User: Which surface of the bacterial tRNA 2-thiouridine synthesizing protein D subunit, TusD, does this 81-residue minibinder cover?

Target: MMSKFIIQVNGPAYGSSASVNALRFTQASLRSGHDVVCVFFYQDGVYNSTDFNLPASDEYDVVMGWKQLAALHQVSLVNCVSAALRRGIVSQQEALENGLSHWNVQSSFIMGGLGELVTGIESADRLICF

Starting binder: GFIFDNRMPKKGKKLAKKFAEIARESGADIVIILAKEEDGKLEAEIYLVIGDELFIFYGPEKDVEEAYEAFKDEIKKELNQ

Modelled complex:
Amino acid sequence: MMSKFIIQVNGPAYGSSASVNALRFTQASLRSGHDVVCVFFYQDGVYNSTDFNLPASDEYDVVMGWKQLAALHQVSLVNCVSAALRRGIVSQQEALENGLSHWNVQSSFIMGGLGELVTGIESADRLICF
Amino acid sequence: GFIFDNRMPKKGKKLAKKFAEIARESGADIVIILAKEEDGKLEAEIYLVIGDELFIFYGPEKDVEEAYEAFKDEIKKELNQ
């Protein structure tokens, strides 16, 4: 059986198991022949999108895991733009449009709106939230 | 880890807890259990991440329970061969 998932990540990269669990579920889904529409980072999940997560040496590097998944499977990693901007998670495009000279969203993540989440839910068989 | 949908009906929560206890025996790293009541019957969905694979069981309560037990037997046979 093949399912089509949209994955929503609400938890930050570290301090809980939410992101690691989401990453592992997404990896297992793709390895088992399922489709993933996108991974949508909402609320505190937007903190997954910056290289400024400096984990302890004994913590799994979940941000690298997301980067590798996106590169290997061509899965879009989408930040909710409003959730990101109000948390100080800013892409190059938004930074330049607002007169800022630096930004902290790394290039594997893109910015999107809740409309993209809704569209993905309509095309998917299941929404799985972490 | 274990994920549980708090929006399930009361009967669905009891079913999910029953399957959570059973699914832990599988050695799954991630267990997701969803249940809903449709036309007076409980429907369940169980997602198990074991190693690098995802296993899915869905349907009426009895069908899901039977499918899970068959899954346990099949995994044991493969590990013993």
């Amino acid at each position: 059986m093949m399912s089509k998932f949209i994955i929503q990540v609400n938890g930050p990269a570290y301090g809980s198991s939410a992101s690691v669990n989401a990453l592992r579920f997404t990896q297992a889904s793709l390895r088992s022949g399922h489709d993933v529409v996108c991974v949508f980072f909402y609320q505190d999940g937007v903190y997954n999108s910056t290289d400024f997560n400096l984990p302890a040496s004994d913590e799994y590097d979940v941000v690298m895991g997301w980067k590798q998944l996106a590169a290997l499977h061509q899965v879009s990693l989408v930040n909710c733009v409003s959730a990101a901007l109000r948390r100080g998670i800013v892409s190059q495009q938004e930074a330049l449009e607002n007169g800022l000279s630096h930004w902290n969203v790394q290039s594997s993540f893109i910015m999107g709106g809740l409309g993209e989440l809704v569209t993905g839910i309509e095309s998917a068989d299941r929404l799985i939230c972490f | 880890g274990f994920i549980f949908d708090n929006r399930m009906p009361k009967k669905g929560k009891k079913l999910a807890k029953k399957f959570a206890e059973i699914a832990r025996e599988s050695g799954a790293d991630i267990v997701i259990i969803l249940a809903k009541e449709e036309d007076g019957k409980l429907e369940a969905e169980i997602y198990l991440v074991i190693g690098d694979e995802l296993f899915i069981f869905y349907g009426p309560e009895k069908d899901v329970e039977e499918a899970y037990e068959a899954f346990k037997d099949e995994i044991k046979k493969e590990l013993n061969q």

Expert: The binder's sheet covers a TusD helix running through N21, R24, F25, A28, S29, R31 and S32, along with neighboring strand residues F5, R126 and F130. Arginines border a largely hydrophobic patch. All structures and effects on binding here are computed, not measured. Each variant is compared with the parent sequence, the best design up to that point.

User: Binder I3, in the first strand, rests against TusD F130. What does I3V do?

Expert: It is predicted to be neutral, so the parent sequence stays. The shorter valine loses steady contact with F130, while binder E45 gains packing against target R126. The F130 contact seems dispensable here.

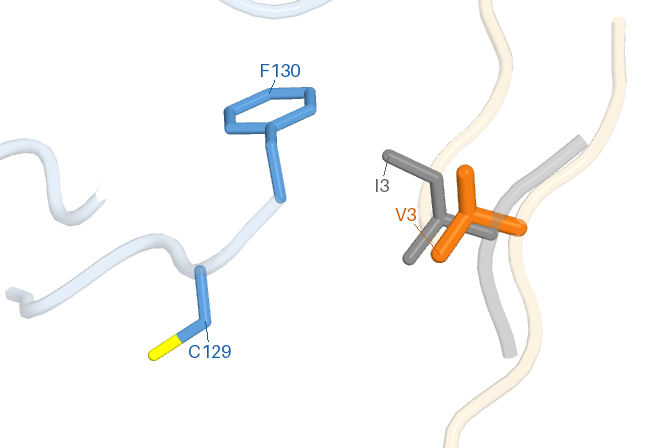
I3V beside target C129 and F130, with the old side chain gray, the new one orange and target residues blue. Each close-up shows one of several predicted models, with close polar atoms joined by dashes; the text goes by what most predictions agree on, which may be fewer bonds.

User: What about L54V with I56V? In the fourth strand, L54 nestles among target F5, F25, A28 and S29, with a backbone hydrogen bond to S32, and I56 touches M1.

Expert: The pair is predicted to impair binding severely, and no reliable bound arrangement emerges. Valine may be too short to fill leucine's hydrophobic pocket, though the two replacements cannot be separated.

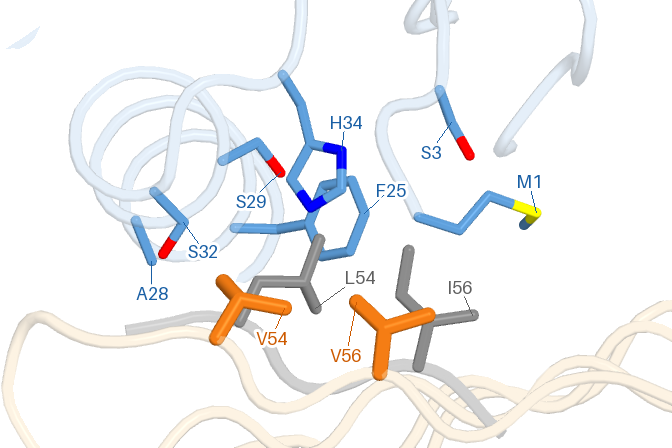
L54V and I56V with target M1, S3, F25, A28, S29, S32 and H34.

User: And I3K with D52N? I3 meets target F130, and loop residue D52 lies against target R31, forming a salt bridge.

Expert: This variant is predicted to bind worse. K3 has no stable target contact, and N52 stays against R31 without the salt bridge, although binder Y47 gains a hydrogen bond to R126. Losing the charge pair or putting lysine at a hydrophobic site could each be responsible.

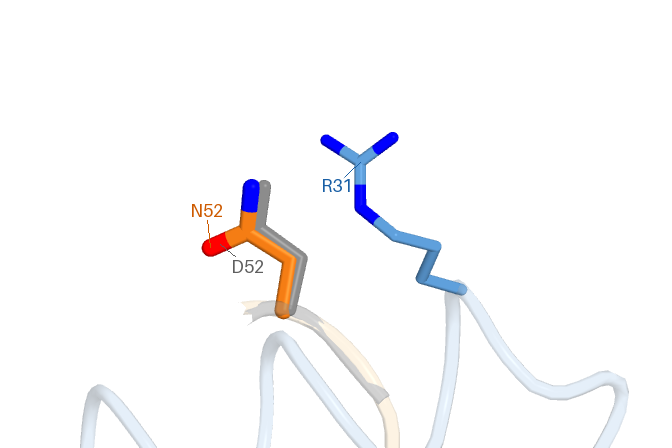
D52N beside target R31.

User: E45, in the third strand, forms a salt bridge with target R126. How does E45N fare?

Expert: The calculation finds essentially no difference, and the parent sequence is kept. Asparagine only grazes R126, so this particular salt bridge apparently contributes little.

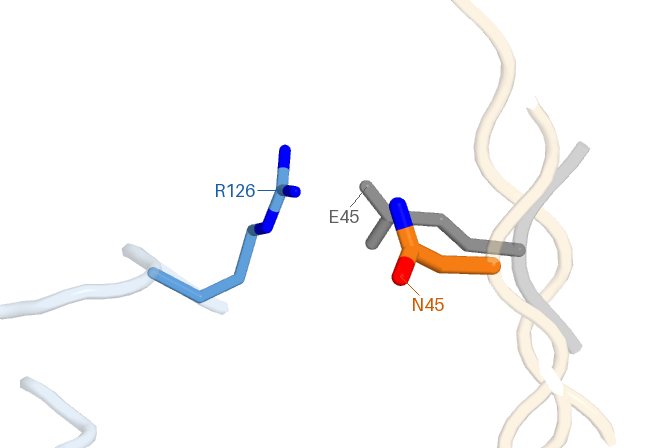
E45N beside target R126.

User: Suppose that same E45 is replaced by aspartate, E45D, together with D5Q, at a first-strand position with no lasting target contact?

Expert: The combination is predicted to improve binding and becomes the parent sequence. D45 keeps the R126 salt bridge, and Q5 has no steady contact in this model. Binder Y47 now reaches target I128, and I56 reaches F5 and H34. The sheet may sit more snugly, but neither replacement can take the credit alone.

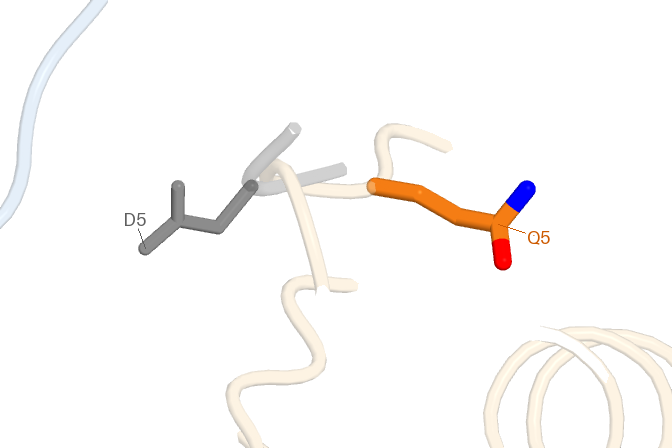
D5Q, with the old binder laid onto the new pose and no target residue close enough to draw.

User: With I56 now against target F5 and H34, what happens with I56Y?

Expert: The calculation disfavors it. Tyrosine touches target M1 instead of those residues, which suggests that its larger ring does not fit where isoleucine sits.

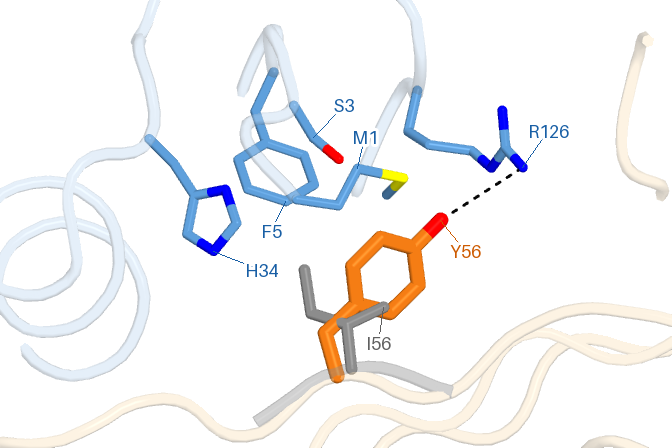
I56Y with target M1, S3, F5, H34 and R126.

User: How about I32V with Y58E? Second-strand I32 contacts target F25 and F130, while loop residue Y58 lies on M1 and hydrogen-bonds to S3.

Expert: Together they are predicted to be beneficial, and both are carried forward. V32 retains F25 and F130 and adds I128. E58 trades the tyrosine's contacts for a salt bridge with R126, although binder K36 also comes near that arginine, an unfavorable pairing of like charges. Closer packing, the added acid, or both may explain the gain.

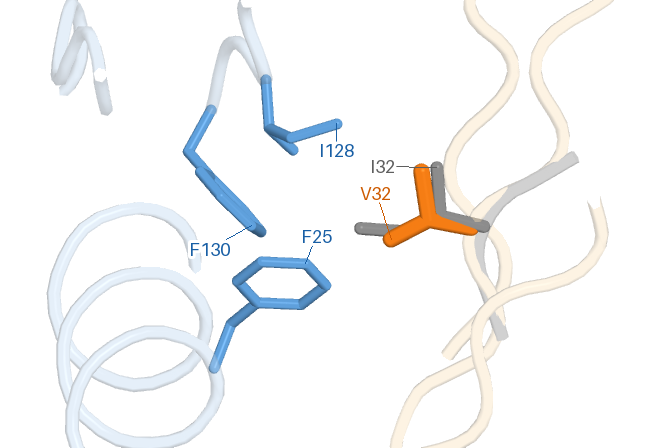
I32V with target F25, I128 and F130.

User: F4, in the first strand, makes no persistent contact with TusD. What is the effect of F4I?

Expert: The variant is predicted to bind better, making it the new parent sequence. I4 makes no steady contact either, but binder I30 gains packing against target R24 and E38 forms a salt bridge with R126, while Y47 loses its hydrogen bond to R126. The effect is presumably indirect, perhaps through how the binder's core supports its sheet.

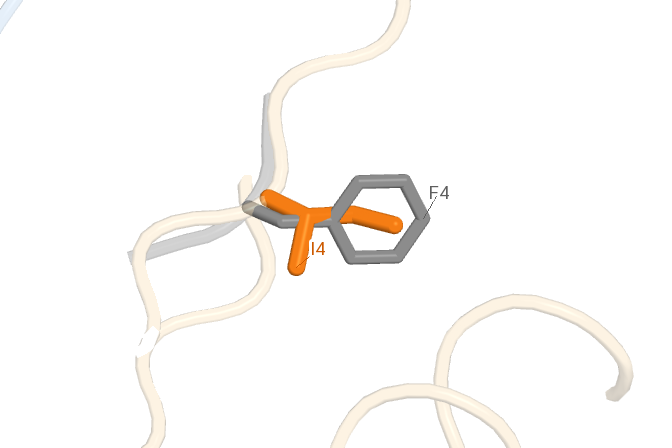
F4I, with no target residue near enough to be shown.

User: Second-strand D29 lies against target R24 and pairs with its charge, as D52 does with R31. What do D29E and D52E do together?

Expert: They are strongly disfavored by the calculation. E29 loses R24, and E52 touches R31 without a salt bridge. Binder G51 loses its backbone hydrogen bond to R24, R7 its hydrogen bond to the L127 backbone, and E38 its salt bridge with R126. Charge is conserved, so geometry is the likely problem, possibly at R24.

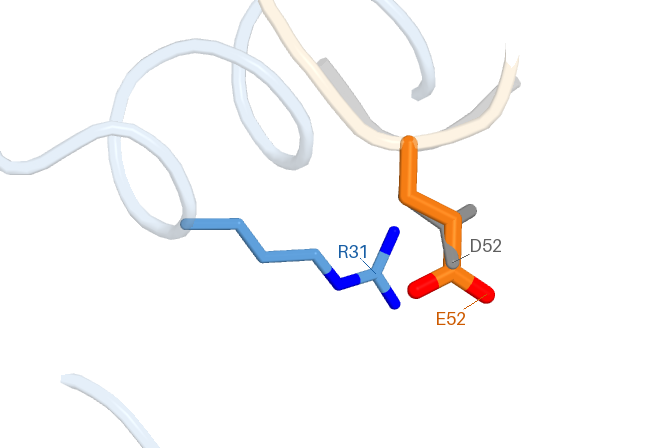
D52E beside target R31.

User: A67 sits in the binder's second helix, with no steady target contact. What about A67L?

Expert: A large loss of binding is predicted. L67 does not engage TusD, yet binder I3 loses F130, R7 loses L127 and I30 loses R24, while Y47 regains its hydrogen bond to R126. The bulkier side chain may crowd the binder's fold and shift the binding face.

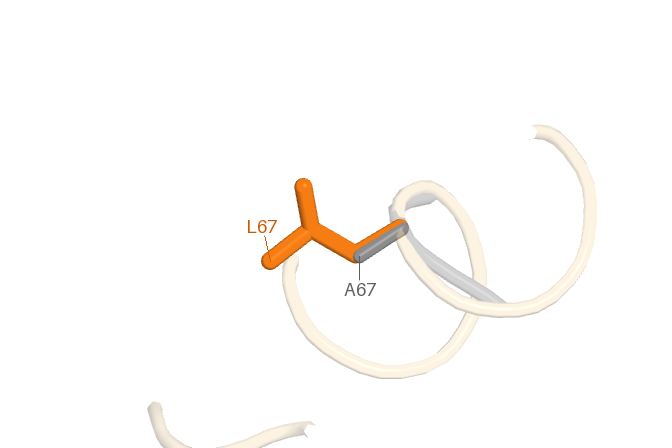
A67L, with no target residue within drawing range.

User: What if D52E, at the R31 salt bridge, comes with E61D, at a second-helix position lacking regular target contact?

Expert: This pair is predicted to be highly deleterious. E52 keeps its R31 contacts, and D61 stays off the target. The first strand rearranges: binder I4 meets N21 and F130, and N6 bonds to the C129 backbone, while I3 loses F130 and Q5 loses the packing and hydrogen bond it has with C129 in the parent sequence. The contacts do not explain why the strand moves.

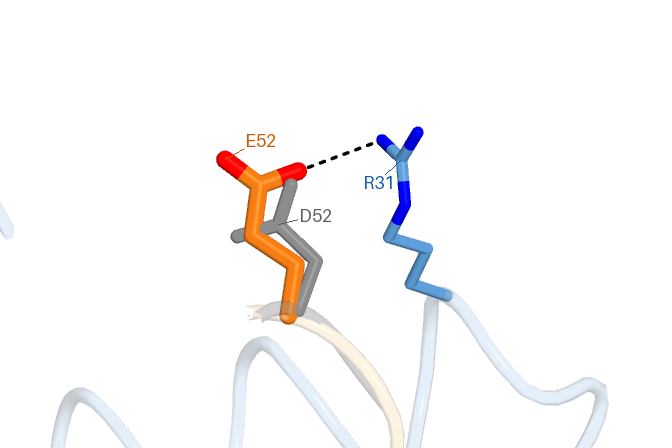
D52E and target R31.

User: And D52E, again at R31, with F2Y, where first-strand F2 has no consistent target partner?

Expert: Binding is predicted to be worse. E52 preserves the salt bridge, and Y2 finds no partner. Binder E38 loses its salt bridge with target R126 as Y47 gains a hydrogen bond there. Any link to the added hydroxyl is unclear from these contacts.

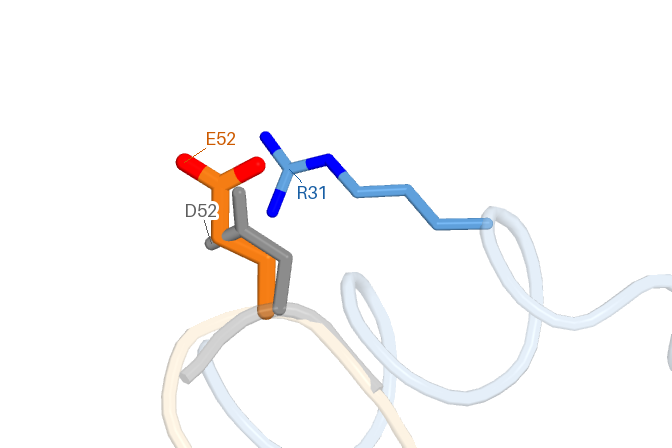
Target R31 next to the D52E replacement.

User: What do N6P and L34Q do? First-strand N6 has no steady target contact, and second-strand L34 only brushes target R126, L127 and I128.

Expert: They are predicted to impair binding. P6 touches C129, and Q34 skims R126 and L127. Binder I3 gains N21 and Y47 bonds to R126, but the R7 bond to L127, the E38 salt bridge and I56's packing on F5 disappear. Proline could distort the strand, or glutamine could be too polar for its surroundings.

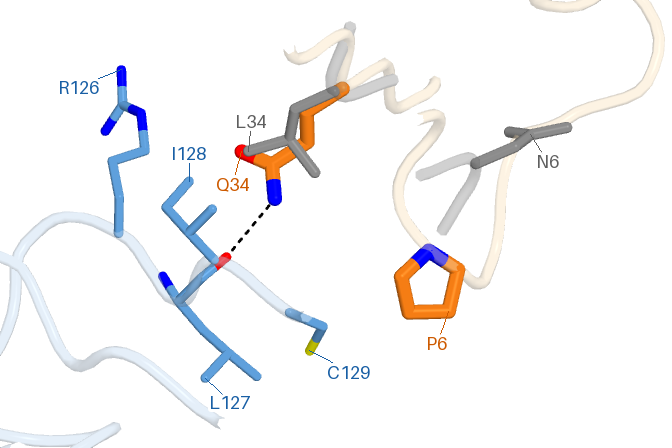
L34Q and N6P with target R126, L127, I128 and C129.

User: How does E38A with L54H turn out? Second-strand E38 pairs with target R126, and L54 occupies the pocket of F5, F25, A28 and S29.

Expert: The variant is predicted to bind far worse, with no dependable placement on TusD. A polar histidine plausibly suits that hydrophobic pocket poorly, but the removal of E38's charge may also contribute.

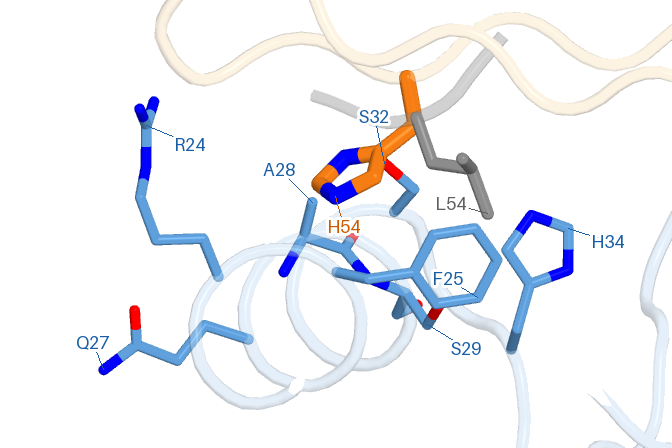
L54H, with the variant laid onto the earlier design's pose, near target R24, F25, A28, S29 and S32.

User: What does D52E do alone, at its salt bridge with target R31?

Expert: It is predicted to be neutral, leaving the parent sequence in place. Glutamate keeps both the packing and the salt bridge, so either acid seems to serve. The earlier losses therefore point to D29E, E61D and F2Y, acting alone or in combination with D52E.

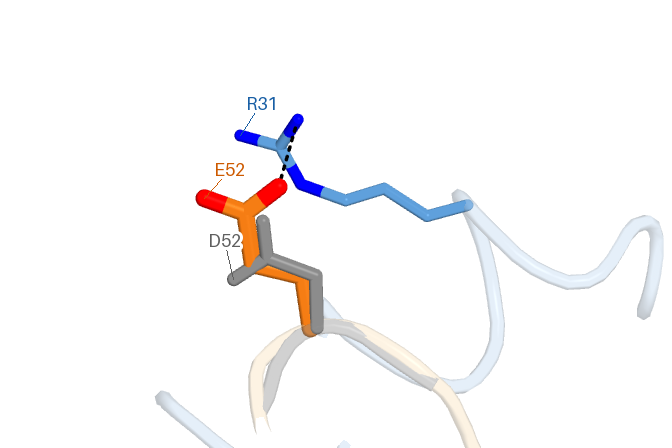
D52E on its own, beside target R31.

User: I30, in the second strand, contacts target N21 and R24. What about I30L?

Expert: The calculation disfavors it heavily. Leucine keeps N21 but touches F25 in place of R24. Neighboring binder D29 loses its packing and salt bridge with R24, and R7 loses its bond to L127. Isoleucine's branching close to the backbone probably helps hold this strand in position against R24.

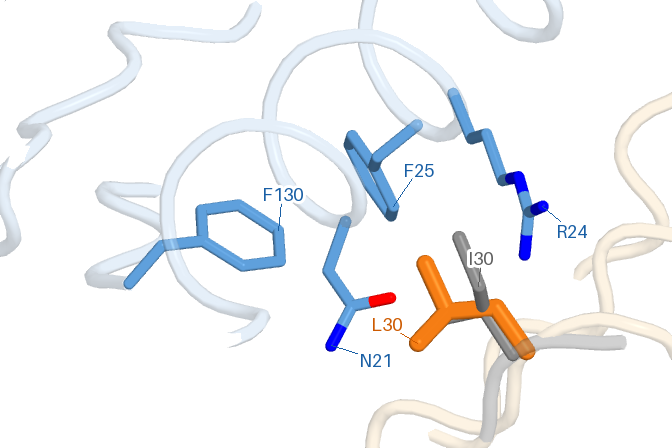
I30L with target N21, R24, F25 and F130.

User: I75, in the second helix, has no stable contact with TusD. What does I75V do?

Expert: Predicted binding is about the same, and the replacement is not adopted. Valine also stays clear of the target, and the fold apparently tolerates a slightly smaller side chain here.

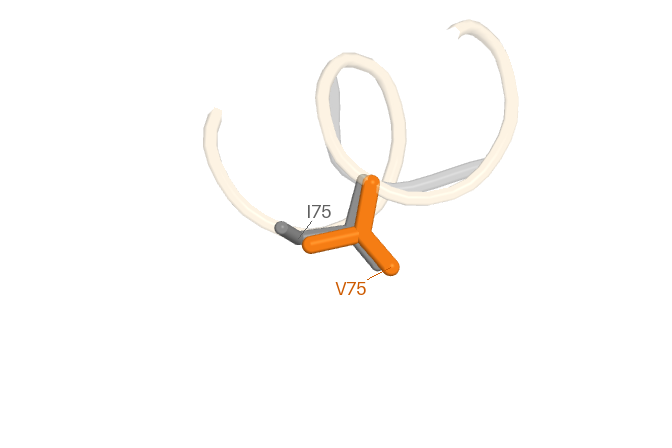
I75V, with no target residue close enough to appear.

User: What about R7P with L54Y? Loop residue R7 hydrogen-bonds to the backbone of target L127, and L54 sits in its pocket beside F25.

Expert: These replacements are predicted to impair binding greatly, and the complex cannot be modelled with confidence. Proline cannot donate arginine's hydrogen bond, and tyrosine may be too large for the pocket. Either could account for the loss.

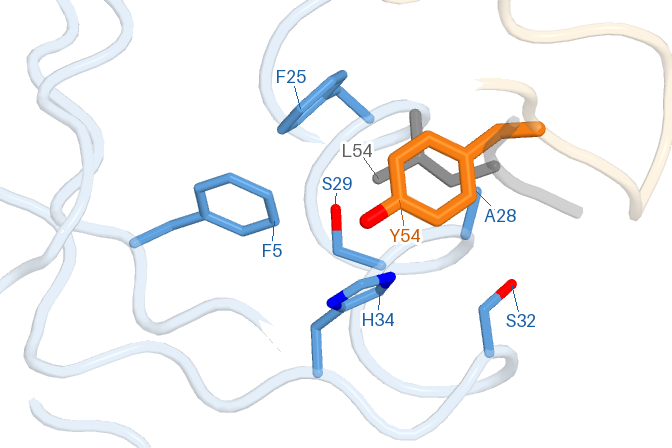
L54Y with target F5, F25, A28, S29, S32 and H34.

User: Which design is best overall, and what does TusD want from a binder?

Expert: The best carries F4I, D5Q, I32V, E45D and Y58E. It is predicted to bind far better than the starting design, with a confidently modelled interface.

Final binder: GFIIQNRMPKKGKKLAKKFAEIARESGADIVVILAKEEDGKLEADIYLVIGDELFIFEGPEKDVEEAYEAFKDEIKKELNQ

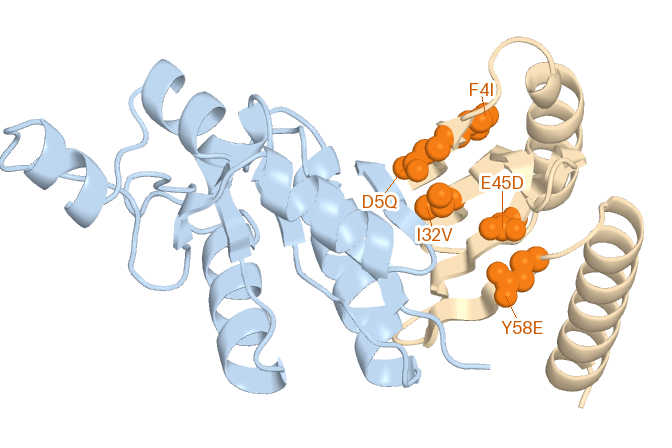
The final complex, with TusD pale blue, the binder pale orange and side chains that differ from the start as orange spheres.

The predictions favor a hydrophobic sheet face, with binder V32, Y47, V49 and L54 around target F25, and I56 against F5 and H34. Leucine looks best at 54: every variant changing it loses a reliable pose, though each also carries another replacement. Isoleucine is favored over leucine at 30 and over tyrosine at 56.

At the rim, the predictions favor acids facing the target's arginines: binder D29 at R24, aspartate or glutamate at 52 for R31, and E38, D45 and E58 around R126, although the acid at 45 appears dispensable in the starting design. Binder Q5 and R7 add hydrogen bonds to the target backbone at C129 and L127.

Behind the interface, the calculation prefers isoleucine to phenylalanine at binder position 4, and alanine to leucine at 67. It also counsels caution with lengthening D29, shortening E61, adding a hydroxyl to F2, or placing proline at 6 or 7, all of which appear only in paired replacements.